# Substitutions in a minibinder against a Streptomyces maturation protease

The target was the nickel-type superoxide dismutase maturation protease from Streptomyces: MVDRARQGGQFGLAEVSGPSMVPTLLHGDRLVVRYGAPVRPGAVVVLRHPFQQDLLVVKRAVERRPGGWWVLGDNPYNATGDSTDYGTVPEELVLATAVLRLRPPPAGQRSLRARLSWAVSALRPLRADSSASSRLRAR

The starting design was an 83-residue minibinder: DINYLKIILKYFIKFEKKNKKEFKKYKKHLEKELEKAEKKIEEEDGDEEEDKFFAYELKKEIKDIDEIDDHVDYYKDLLKELN

Here is the predicted structure of the unmutated complex.
């Protein structure tokens, strides 16, 4: 019998809420996530909040720490709800990595030019980016 | 829902391929608008901050168009993993 969790083939959808991942992710963005894949430094991850484990959050896994990951929101102006509040996230609470962002179209999209403009931003690959947090905070 | 994701990915791969010429025309239009905005800034003819913001937005969209092929390759790879 093949263990599907170890094959890393399970995908899911999640919805982004709140400003903690601005500008990388906006409220209302949808994420394609991959369960069971190894987490790499700089990956965007879905995790269970360590102290409210019914609550799922999206953060960047910026640094491997003993027992898990140090996670931060990408928004330098929103300093709550990440490892600065709750410390290292145990590996078993990091559920999935985000691989693609989907953004809904603006209301009233009518012209070819508007459709072209939306099409360049509607989907965005999410690759592990170990320097993203440093770049965003250096501003 | 995985099936909706496959449909979305296939749509965007096709849309980019079908509209390559239109993206090229649109990019040239944006480049012309960028030249106009940069000339207004240089000549100090208007509101400099509005013109700089407009130029920044044009540059960003031109860059997004230049990255379309890399993103489409990523979508094709992801579609393989879903199948």
């Amino acid at each position: 019998m093949v263990d599907r969790a170890r094959q890393g083939g399970q995908f899911g959808l999640a919805e982004v809420s709140g400003p903690s991942m601005v500008p990388t992710l906006l409220h209302g963005d949808r994420l394609v996530v991959r369960y069971g894949a190894p987490v790499r430094p700089g990956a965007v991850v879905v995790l269970r909040h360590p102290f409210q484990q019914d609550l799922l959050v999206v953060k960047r896994a910026v640094e491997r720490r003993p027992g898990g990951w140090w996670v931060l929101g990408d928004n330098p102006y929103n300093a709550t709800g990440d490892s600065t509040d709750y410390g290292t996230v145990p590996e078993e609470l990091v559920l999935a990595t985000a691989v693609l962002r989907l953004r809904p179209p603006p209301a009233g999209q009518r012209s070819l030019r508007a459709r072209l403009s939306w099409a360049v931003s509607a989907l965005r690959p999410l690759r592990a980016d170990s320097s993203a947090s440093s770049r965003l905070r250096a501003r | 829902d995985i099936n909706y994701l496959k449909i979305i990915l296939k749509y965007f791969i096709k849309f980019e391929k079908k509209n390559k010429k239109e993206f090229k025309k649109y990019k040239k239009h944006l480049e012309k608008e960028l030249e106009k905005a940069e000339k207004k800034i240089e000549e100090e003819d208007g509101d400099e901050e509005e013109d700089k913001f407009f130029a920044y937005e044009l540059k960003k969209e031109i860059k997004d168009i230049d990255e379309i092929d890399d993103h489409v390759d990523y979508y094709k790879d992801l579609l393989k993993e879903l199948n």

Two binder helices formed the interface. The first lay mainly along a target helix bearing Leu116, Ala119 and Val120. The second ran from that helix to strand residues including Phe11, Val99, Leu100 and Pro125, passing the target's Arg124, Arg127 and Arg34. Nobody measured binding, and all structures and outcomes here came from computation.

## Round 1: p.Phe15His + p.Leu78Glu

Binder Phe15, in the first helix, rested on the target's Arg115, Leu116 and Ala119. Binder Leu78, in the second, covered target Phe11, Val99 and Leu100. As a result of the two substitutions, much of the predicted affinity was lost.

The binder could no longer be placed reliably. Putting polar groups against two greasy patches was probably costly, though neither change was tried alone.

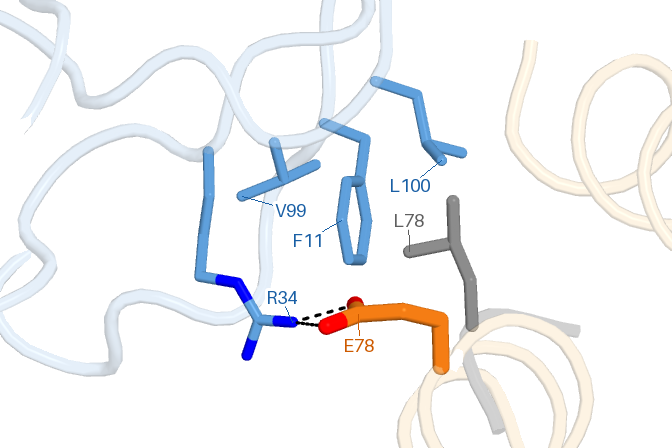
p.Leu78Glu beside target Phe11, Arg34, Val99 and Leu100, with the old side chain gray, the new one orange and the target blue. Here and below, any dashes link polar atoms that lie close in one sampled model; the description keeps to bonds found in a majority of the models.

## Round 2: p.His71Ile + p.Leu82Met

In the second helix, His71 lay against target Pro125 and Leu82 against target Phe11. This variant lost predicted affinity.

Both replacements kept those partners, so the local contacts explained little. Elsewhere, hydrogen bonds shifted: binder His29 and Glu61 lost theirs, while binder Tyr26 gained one to target Ser117.

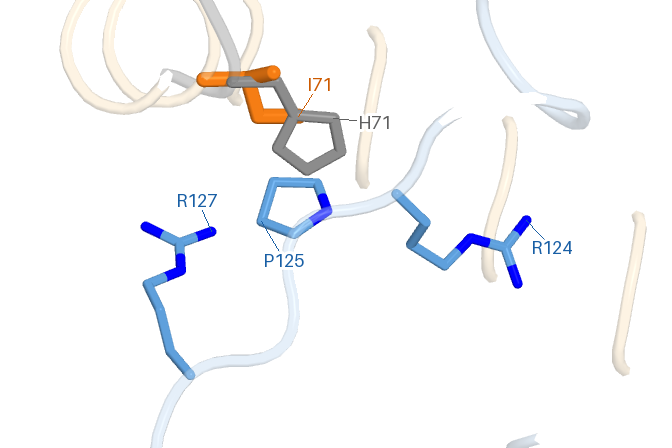
p.His71Ile with target Arg124, Pro125 and Arg127.

## Round 3: p.Leu9Ile + p.Phe23Trp

In the first helix, Leu9 grazed target Leu100 and Leu123, while Phe23 sat on target Leu116 and Val120. Introducing these substitutions decreased the modelled affinity.

Ile9 settled on Leu100 and Trp23 additionally reached target Ala119, but binder Ile8 and Glu22 lost their packing. The larger ring or the branched isoleucine may have nudged the helix out of place.

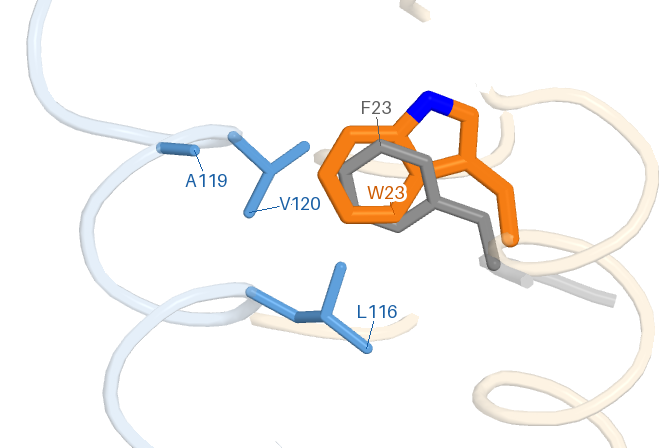
p.Phe23Trp with target Leu116, Ala119 and Val120.

## Round 4: p.Asp64Leu + p.Leu78Ile

Binder Asp64, midway along the second helix, touched target Val120 and formed a salt bridge with target Arg124. Leu78 occupied the target's Phe11 patch. With this pair, predicted affinity fell.

Ile78 kept the same partners. Leu64 lay against target Val120, Ser121 and Arg124 but could not pair with the arginine's charge, a plausible source of the loss.

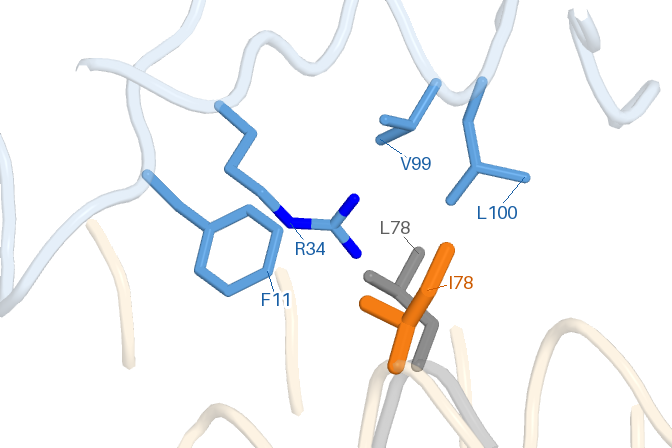
p.Leu78Ile with target Phe11, Arg34, Val99 and Leu100.

## Round 5: p.Phe12Asn

Binder Phe12, in the first helix, spread across target Trp118, Ala119, Ala122 and Leu123. The p.Phe12Asn variant gained predicted affinity and became the running best.

Asn12 kept Leu123 and hydrogen-bonded to the Ala119 backbone. Binder Leu5 and Tyr56 also picked up target Leu102 and Pro23, respectively. A smaller side chain may have let the binder seat better.

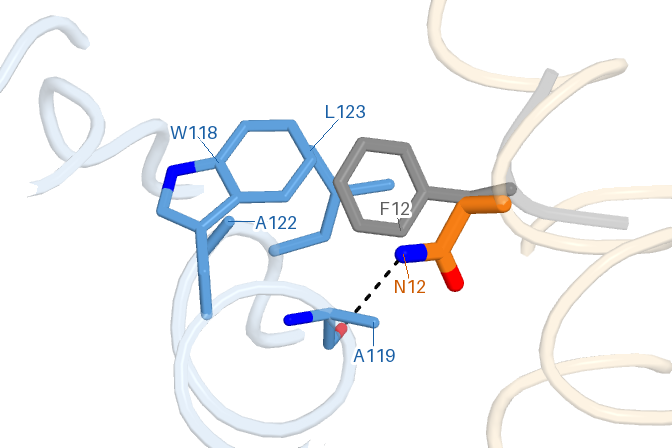
p.Phe12Asn with target Trp118, Ala119, Ala122 and Leu123.

## Round 6: p.Tyr56Ile + p.Glu61Ala

In the second helix, Tyr56 leaned on target Pro23. Glu61 hydrogen-bonded to target Ser117 and also touched Val120. Introducing both substitutions sharply decreased the computed affinity.

Ile56 found no stable partner, and Ala61 only brushed Val120. Both seemed too short to replace what had been removed, and alanine offered no side-chain hydrogen bond.

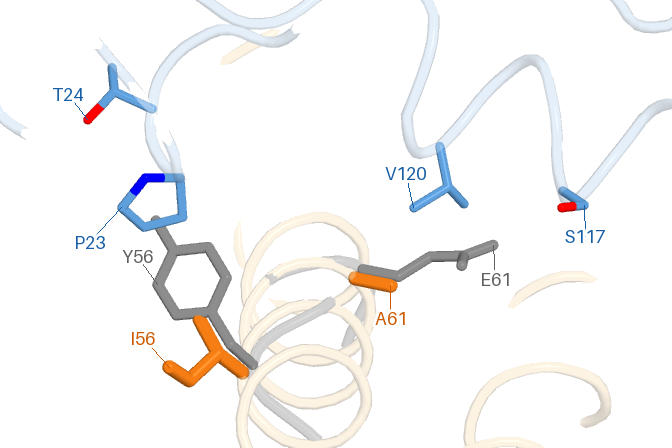
p.Glu61Ala and p.Tyr56Ile with target Pro23, Thr24, Ser117 and Val120.

## Round 7: p.Tyr4Lys + p.Asn12Tyr

Binder Tyr4 skimmed target Arg30, and Asn12 held the target's Ala119 backbone. As a result of these changes, predicted affinity was lost.

Lys4 made no lasting contact. Tyr12 recovered the old phenylalanine's partners but gave up the hydrogen bond, and binder Tyr56 left target Pro23. This fitted the idea that a ring at position 12 hindered seating, although Lys4 could have contributed.

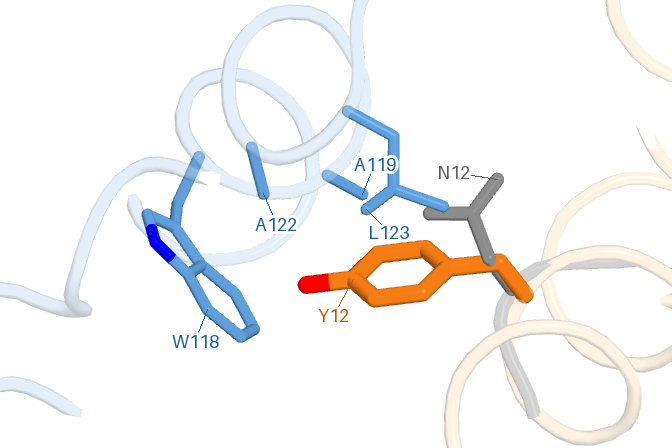
p.Asn12Tyr with target Trp118, Ala119, Ala122 and Leu123.

## Round 8: p.Glu61Ala + p.Asp64Asn

These binder acids engaged target Ser117 and Arg124, respectively. The double variant lost a great deal of modelled affinity.

Ala61 made only glancing contacts, and Asn64 traded the salt bridge for a hydrogen bond to the target's Val120 backbone. Removing neighboring polar anchors together probably explained the size of the drop.

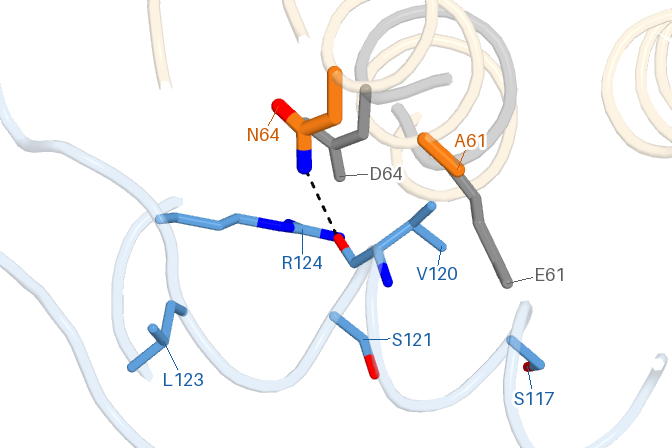
p.Asp64Asn and p.Glu61Ala with target Ser117, Val120, Ser121, Leu123 and Arg124.

## Round 9: p.Phe23Leu

Binder Phe23 still sat on target Leu116 and Val120. Introducing p.Phe23Leu left predicted affinity about unchanged, and the substitution was not kept.

Leu23 only just reached Val120, suggesting that the ring's packing had contributed little.

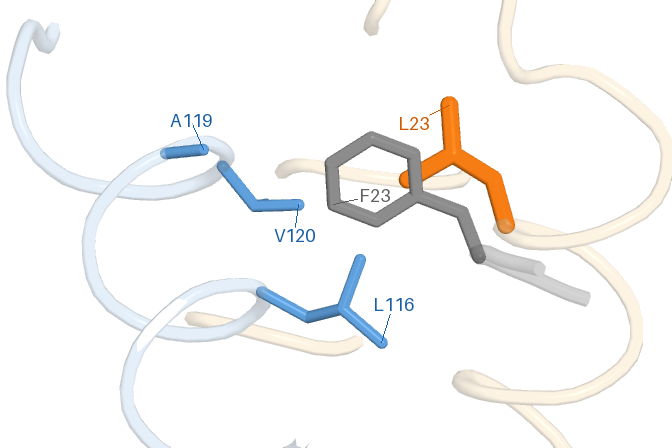
p.Phe23Leu with target Leu116, Ala119 and Val120.

## Round 10: p.Tyr74Phe

Binder Tyr74, in the second helix, lay against target Val99, Pro125 and Arg127 and hydrogen-bonded to the Val99 backbone. As a result of p.Tyr74Phe, computed affinity declined.

Phe74 touched target Val99, Leu100 and Pro125, without the hydrogen bond or the Arg127 contact. Since only a hydroxyl had been removed, that group likely anchored the ring to the strand.

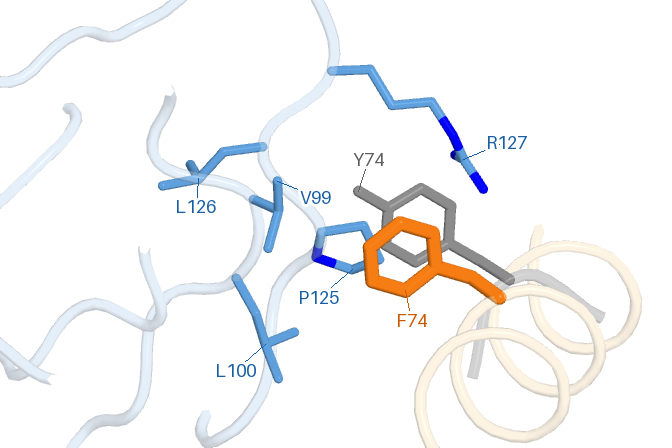
p.Tyr74Phe with target Val99, Leu100, Pro125, Leu126 and Arg127.

## Round 11: p.Glu49Asp + p.Leu82Gln

Toward opposite ends of the second helix, Glu49 formed a salt bridge with target Arg139 and Leu82 met target Phe11. This variant was predicted to lose much of its affinity.

The shorter Asp49 held no steady contact, and Gln82 set a polar amide against Phe11. Either could have been responsible.

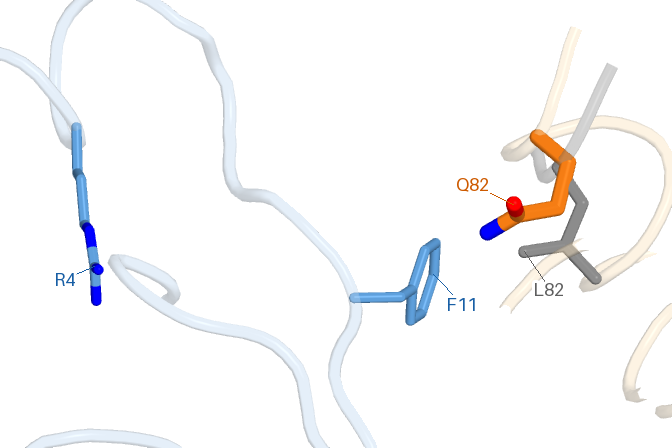
p.Leu82Gln with target Arg4 and Phe11.

## Round 12: p.Asp64Ile + p.His71Tyr

Binder Asp64 paired with target Arg124, and His71 rested on target Pro125. Introducing these substitutions decreased the expected affinity.

Tyr71 stayed on Pro125, while Ile64 touched only target Val120. Binder Glu57 took over pairing with Arg124, apparently without making up the loss, and binder Glu61 lost its hydrogen bond to target Ser117.

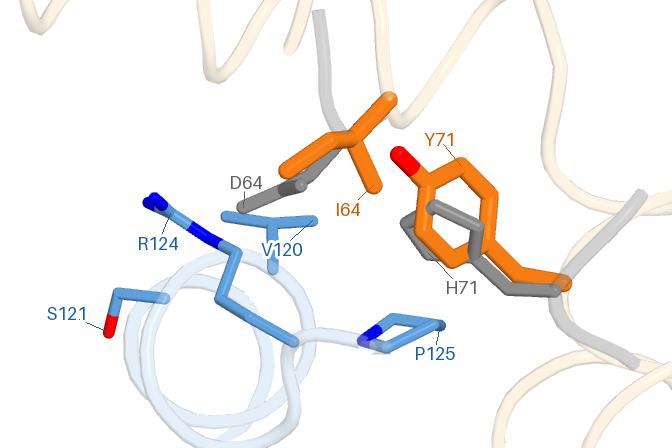
p.Asp64Ile and p.His71Tyr with target Val120, Ser121, Arg124 and Pro125.

## Round 13: p.Glu81Ile + p.Leu82Lys

Both binder residues touched target Phe11, and Glu81 also formed a salt bridge with target Arg34. With the two replaced, predicted affinity was lost.

Ile81 kept Phe11 but not the bridge. Lys82 left the ring and merely grazed target Gln10, so lost hydrophobic cover was one possible cause.

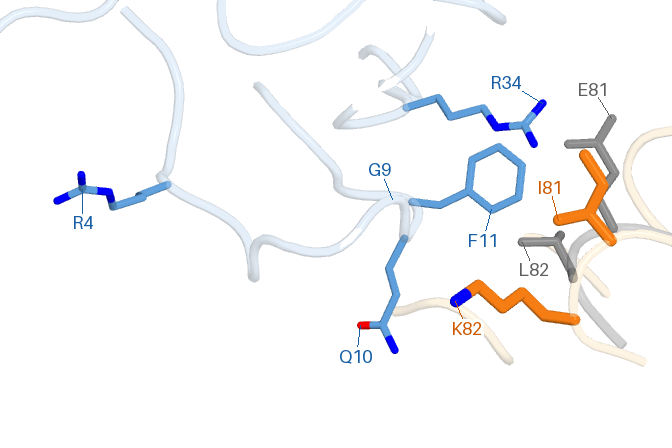
p.Glu81Ile and p.Leu82Lys with target Arg4, Gly9, Gln10, Phe11 and Arg34.

## Round 14: p.Tyr4Phe + p.Glu81Leu

Binder Tyr4 was marginal, near target Arg30, while Glu81 bridged to target Arg34. The variant roughly kept its modelled affinity and was not carried forward.

Phe4 had no steady partner, and Leu81 lay against target Phe11 and Arg34. That salt bridge therefore looked replaceable, casting more suspicion on Lys82 in round 13.

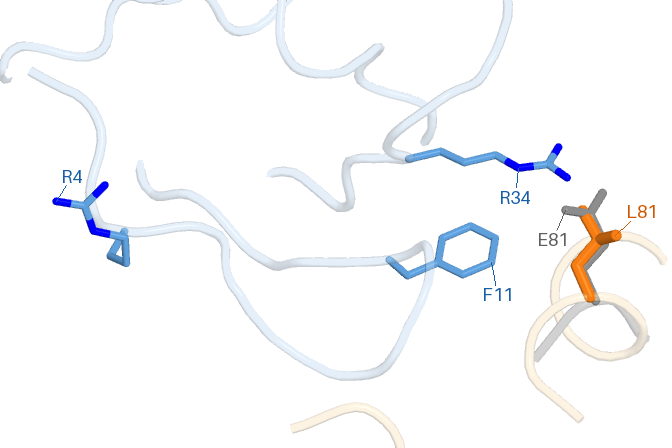
p.Glu81Leu with target Arg4, Phe11 and Arg34.

## Round 15: p.Glu16Leu + p.Tyr75Phe

Glu16, in the first helix, brushed target Ala119 and Val120. Tyr75, in the second, covered target Leu100, Leu123 and Pro125 and hydrogen-bonded to the Leu123 backbone. Introducing the pair increased predicted affinity, giving a new running best.

Leu16 settled on Val120. Phe75 kept the packing without the hydrogen bond, and binder Tyr74 gained a bond to the target's Leu126 backbone. Both replacements plausibly suited their nonpolar surroundings, but their shares could not be separated.

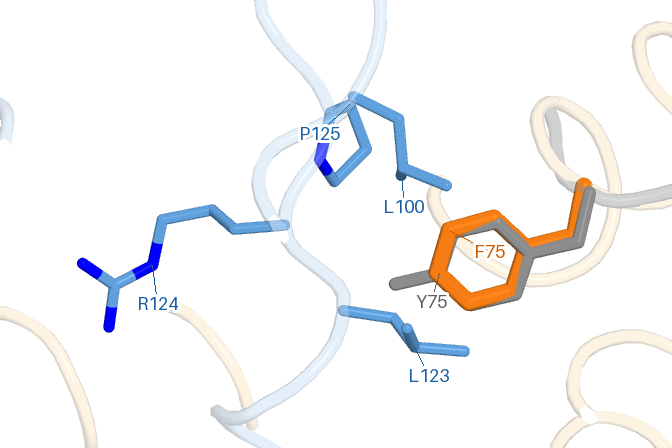
p.Tyr75Phe with target Leu100, Leu123, Arg124 and Pro125.

## Round 16: p.Phe23Leu + p.Lys60Met

Binder Phe23 contacted target Leu116 and Val120, while Lys60, in the second helix, put its positive charge beside target Arg124. As a result of these substitutions, predicted affinity was gained, and both joined the running best.

Leu23 held both partners, Met60 lay along Arg124, and binder Tyr56 reached target Leu136. Relief of charge repulsion was a likely reason. However, p.Phe23Leu had been neutral only in an earlier background, so it may also have helped here.

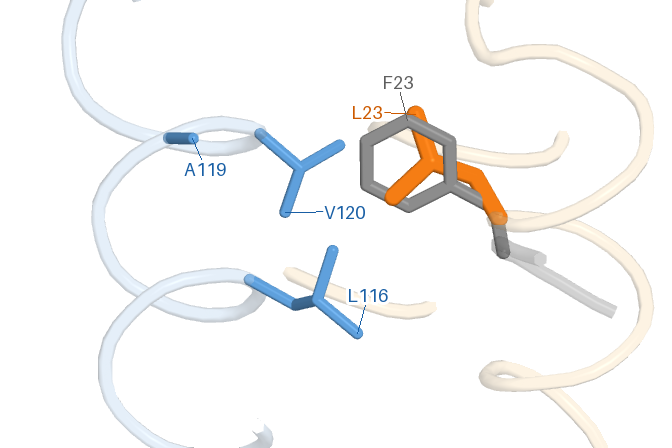
p.Phe23Leu with target Leu116, Ala119 and Val120.

## Round 17: p.Asp64Leu

Binder Asp64 now made just its salt bridge with target Arg124. The p.Asp64Leu variant suffered a large loss of predicted affinity.

Leu64 touched target Val120, Ser121 and Arg124, while binder Glu49 and Phe53 came away from the target's loops. Made alone, this substitution gave the clearest sign that packing could not replace the charge pair.

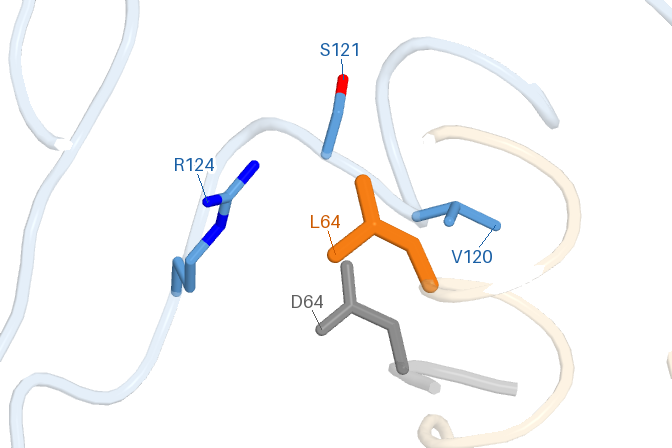
p.Asp64Leu with target Val120, Ser121 and Arg124.

## Round 18: p.Glu61Asn

Binder Glu61 hydrogen-bonded to target Ser117. Introducing p.Glu61Asn left computed affinity essentially unchanged, and glutamate was retained.

Asn61 bonded to both Ser117 and Ser121 of the target. Together with the alanine variants, this suggested that hydrogen bonding mattered more here than charge.

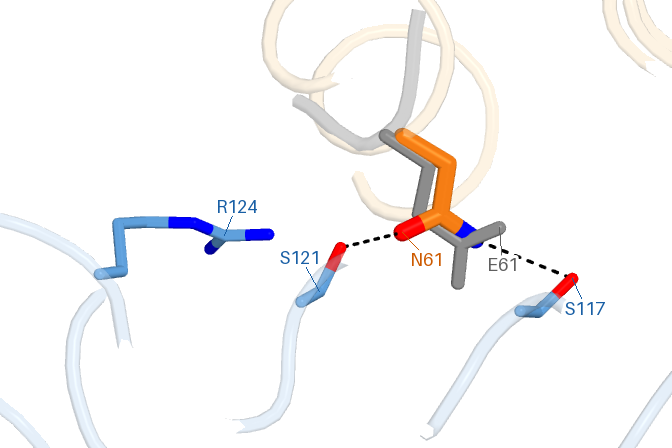
p.Glu61Asn with target Ser117, Ser121 and Arg124.

## Round 19: p.Leu5Lys

Binder Leu5, early in the first helix, rested on target Val32 and Leu102. As a result of p.Leu5Lys, predicted affinity dropped steeply.

Lys5 touched target Leu13 and Leu102 and brought its charge near target Arg30. The binder's Asp70 also lost its bridge to target Arg127. A cation among hydrophobic residues, beside another cation, was probably doubly unfavorable.

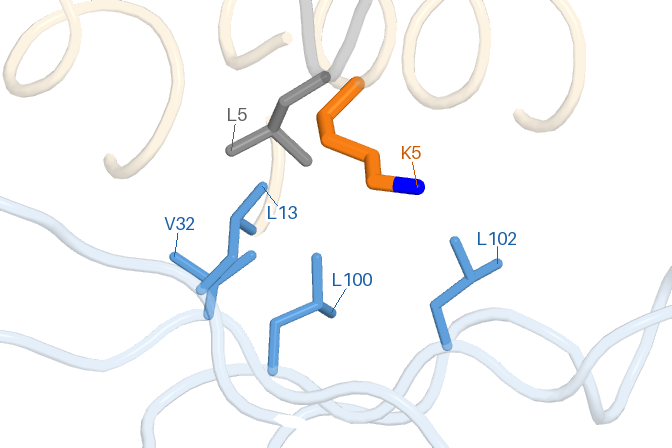
p.Leu5Lys with target Leu13, Val32, Leu100 and Leu102.

## What the predictions favor

The best design came from round 16 and carried p.Phe12Asn + p.Glu16Leu + p.Phe23Leu + p.Lys60Met + p.Tyr75Phe. It had a confidently modelled interface and far better predicted binding than the start.

Its sequence was: DINYLKIILKYNIKFLKKNKKELKKYKKHLEKELEKAEKKIEEEDGDEEEDKFFAYELKMEIKDIDEIDDHVDYFKDLLKELN

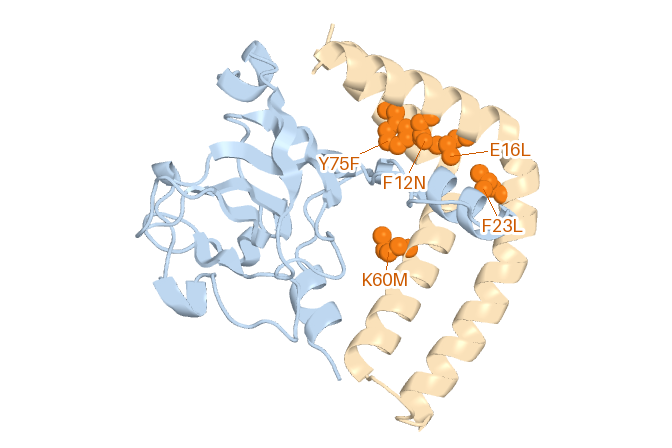
The final complex, with the target pale blue, the binder pale orange and side chains differing from the start as orange spheres.

The predictions favor nonpolar binder side chains over the target's hydrophobic surface: Leu5 on Val32 and Leu102, Leu16 and Leu23 on Val120, Phe75 on Leu100, Leu123 and Pro125, and Leu78 and Leu82 on Phe11. Apart from position 5, that evidence came mostly from paired substitutions. At position 12, a small asparagine is preferred to a ring.

Among the binder's polar contacts, they favor Asp64 opposite target Arg124, with uncharged Met60 nearby, the Tyr74 hydroxyl on the target backbone, and a hydrogen-bonding residue at 61 facing target Ser117. Position 81 appears more forgiving. They disfavor removing those anchors, placing lysine near the target's arginines, and putting polar groups on the Phe11 patch.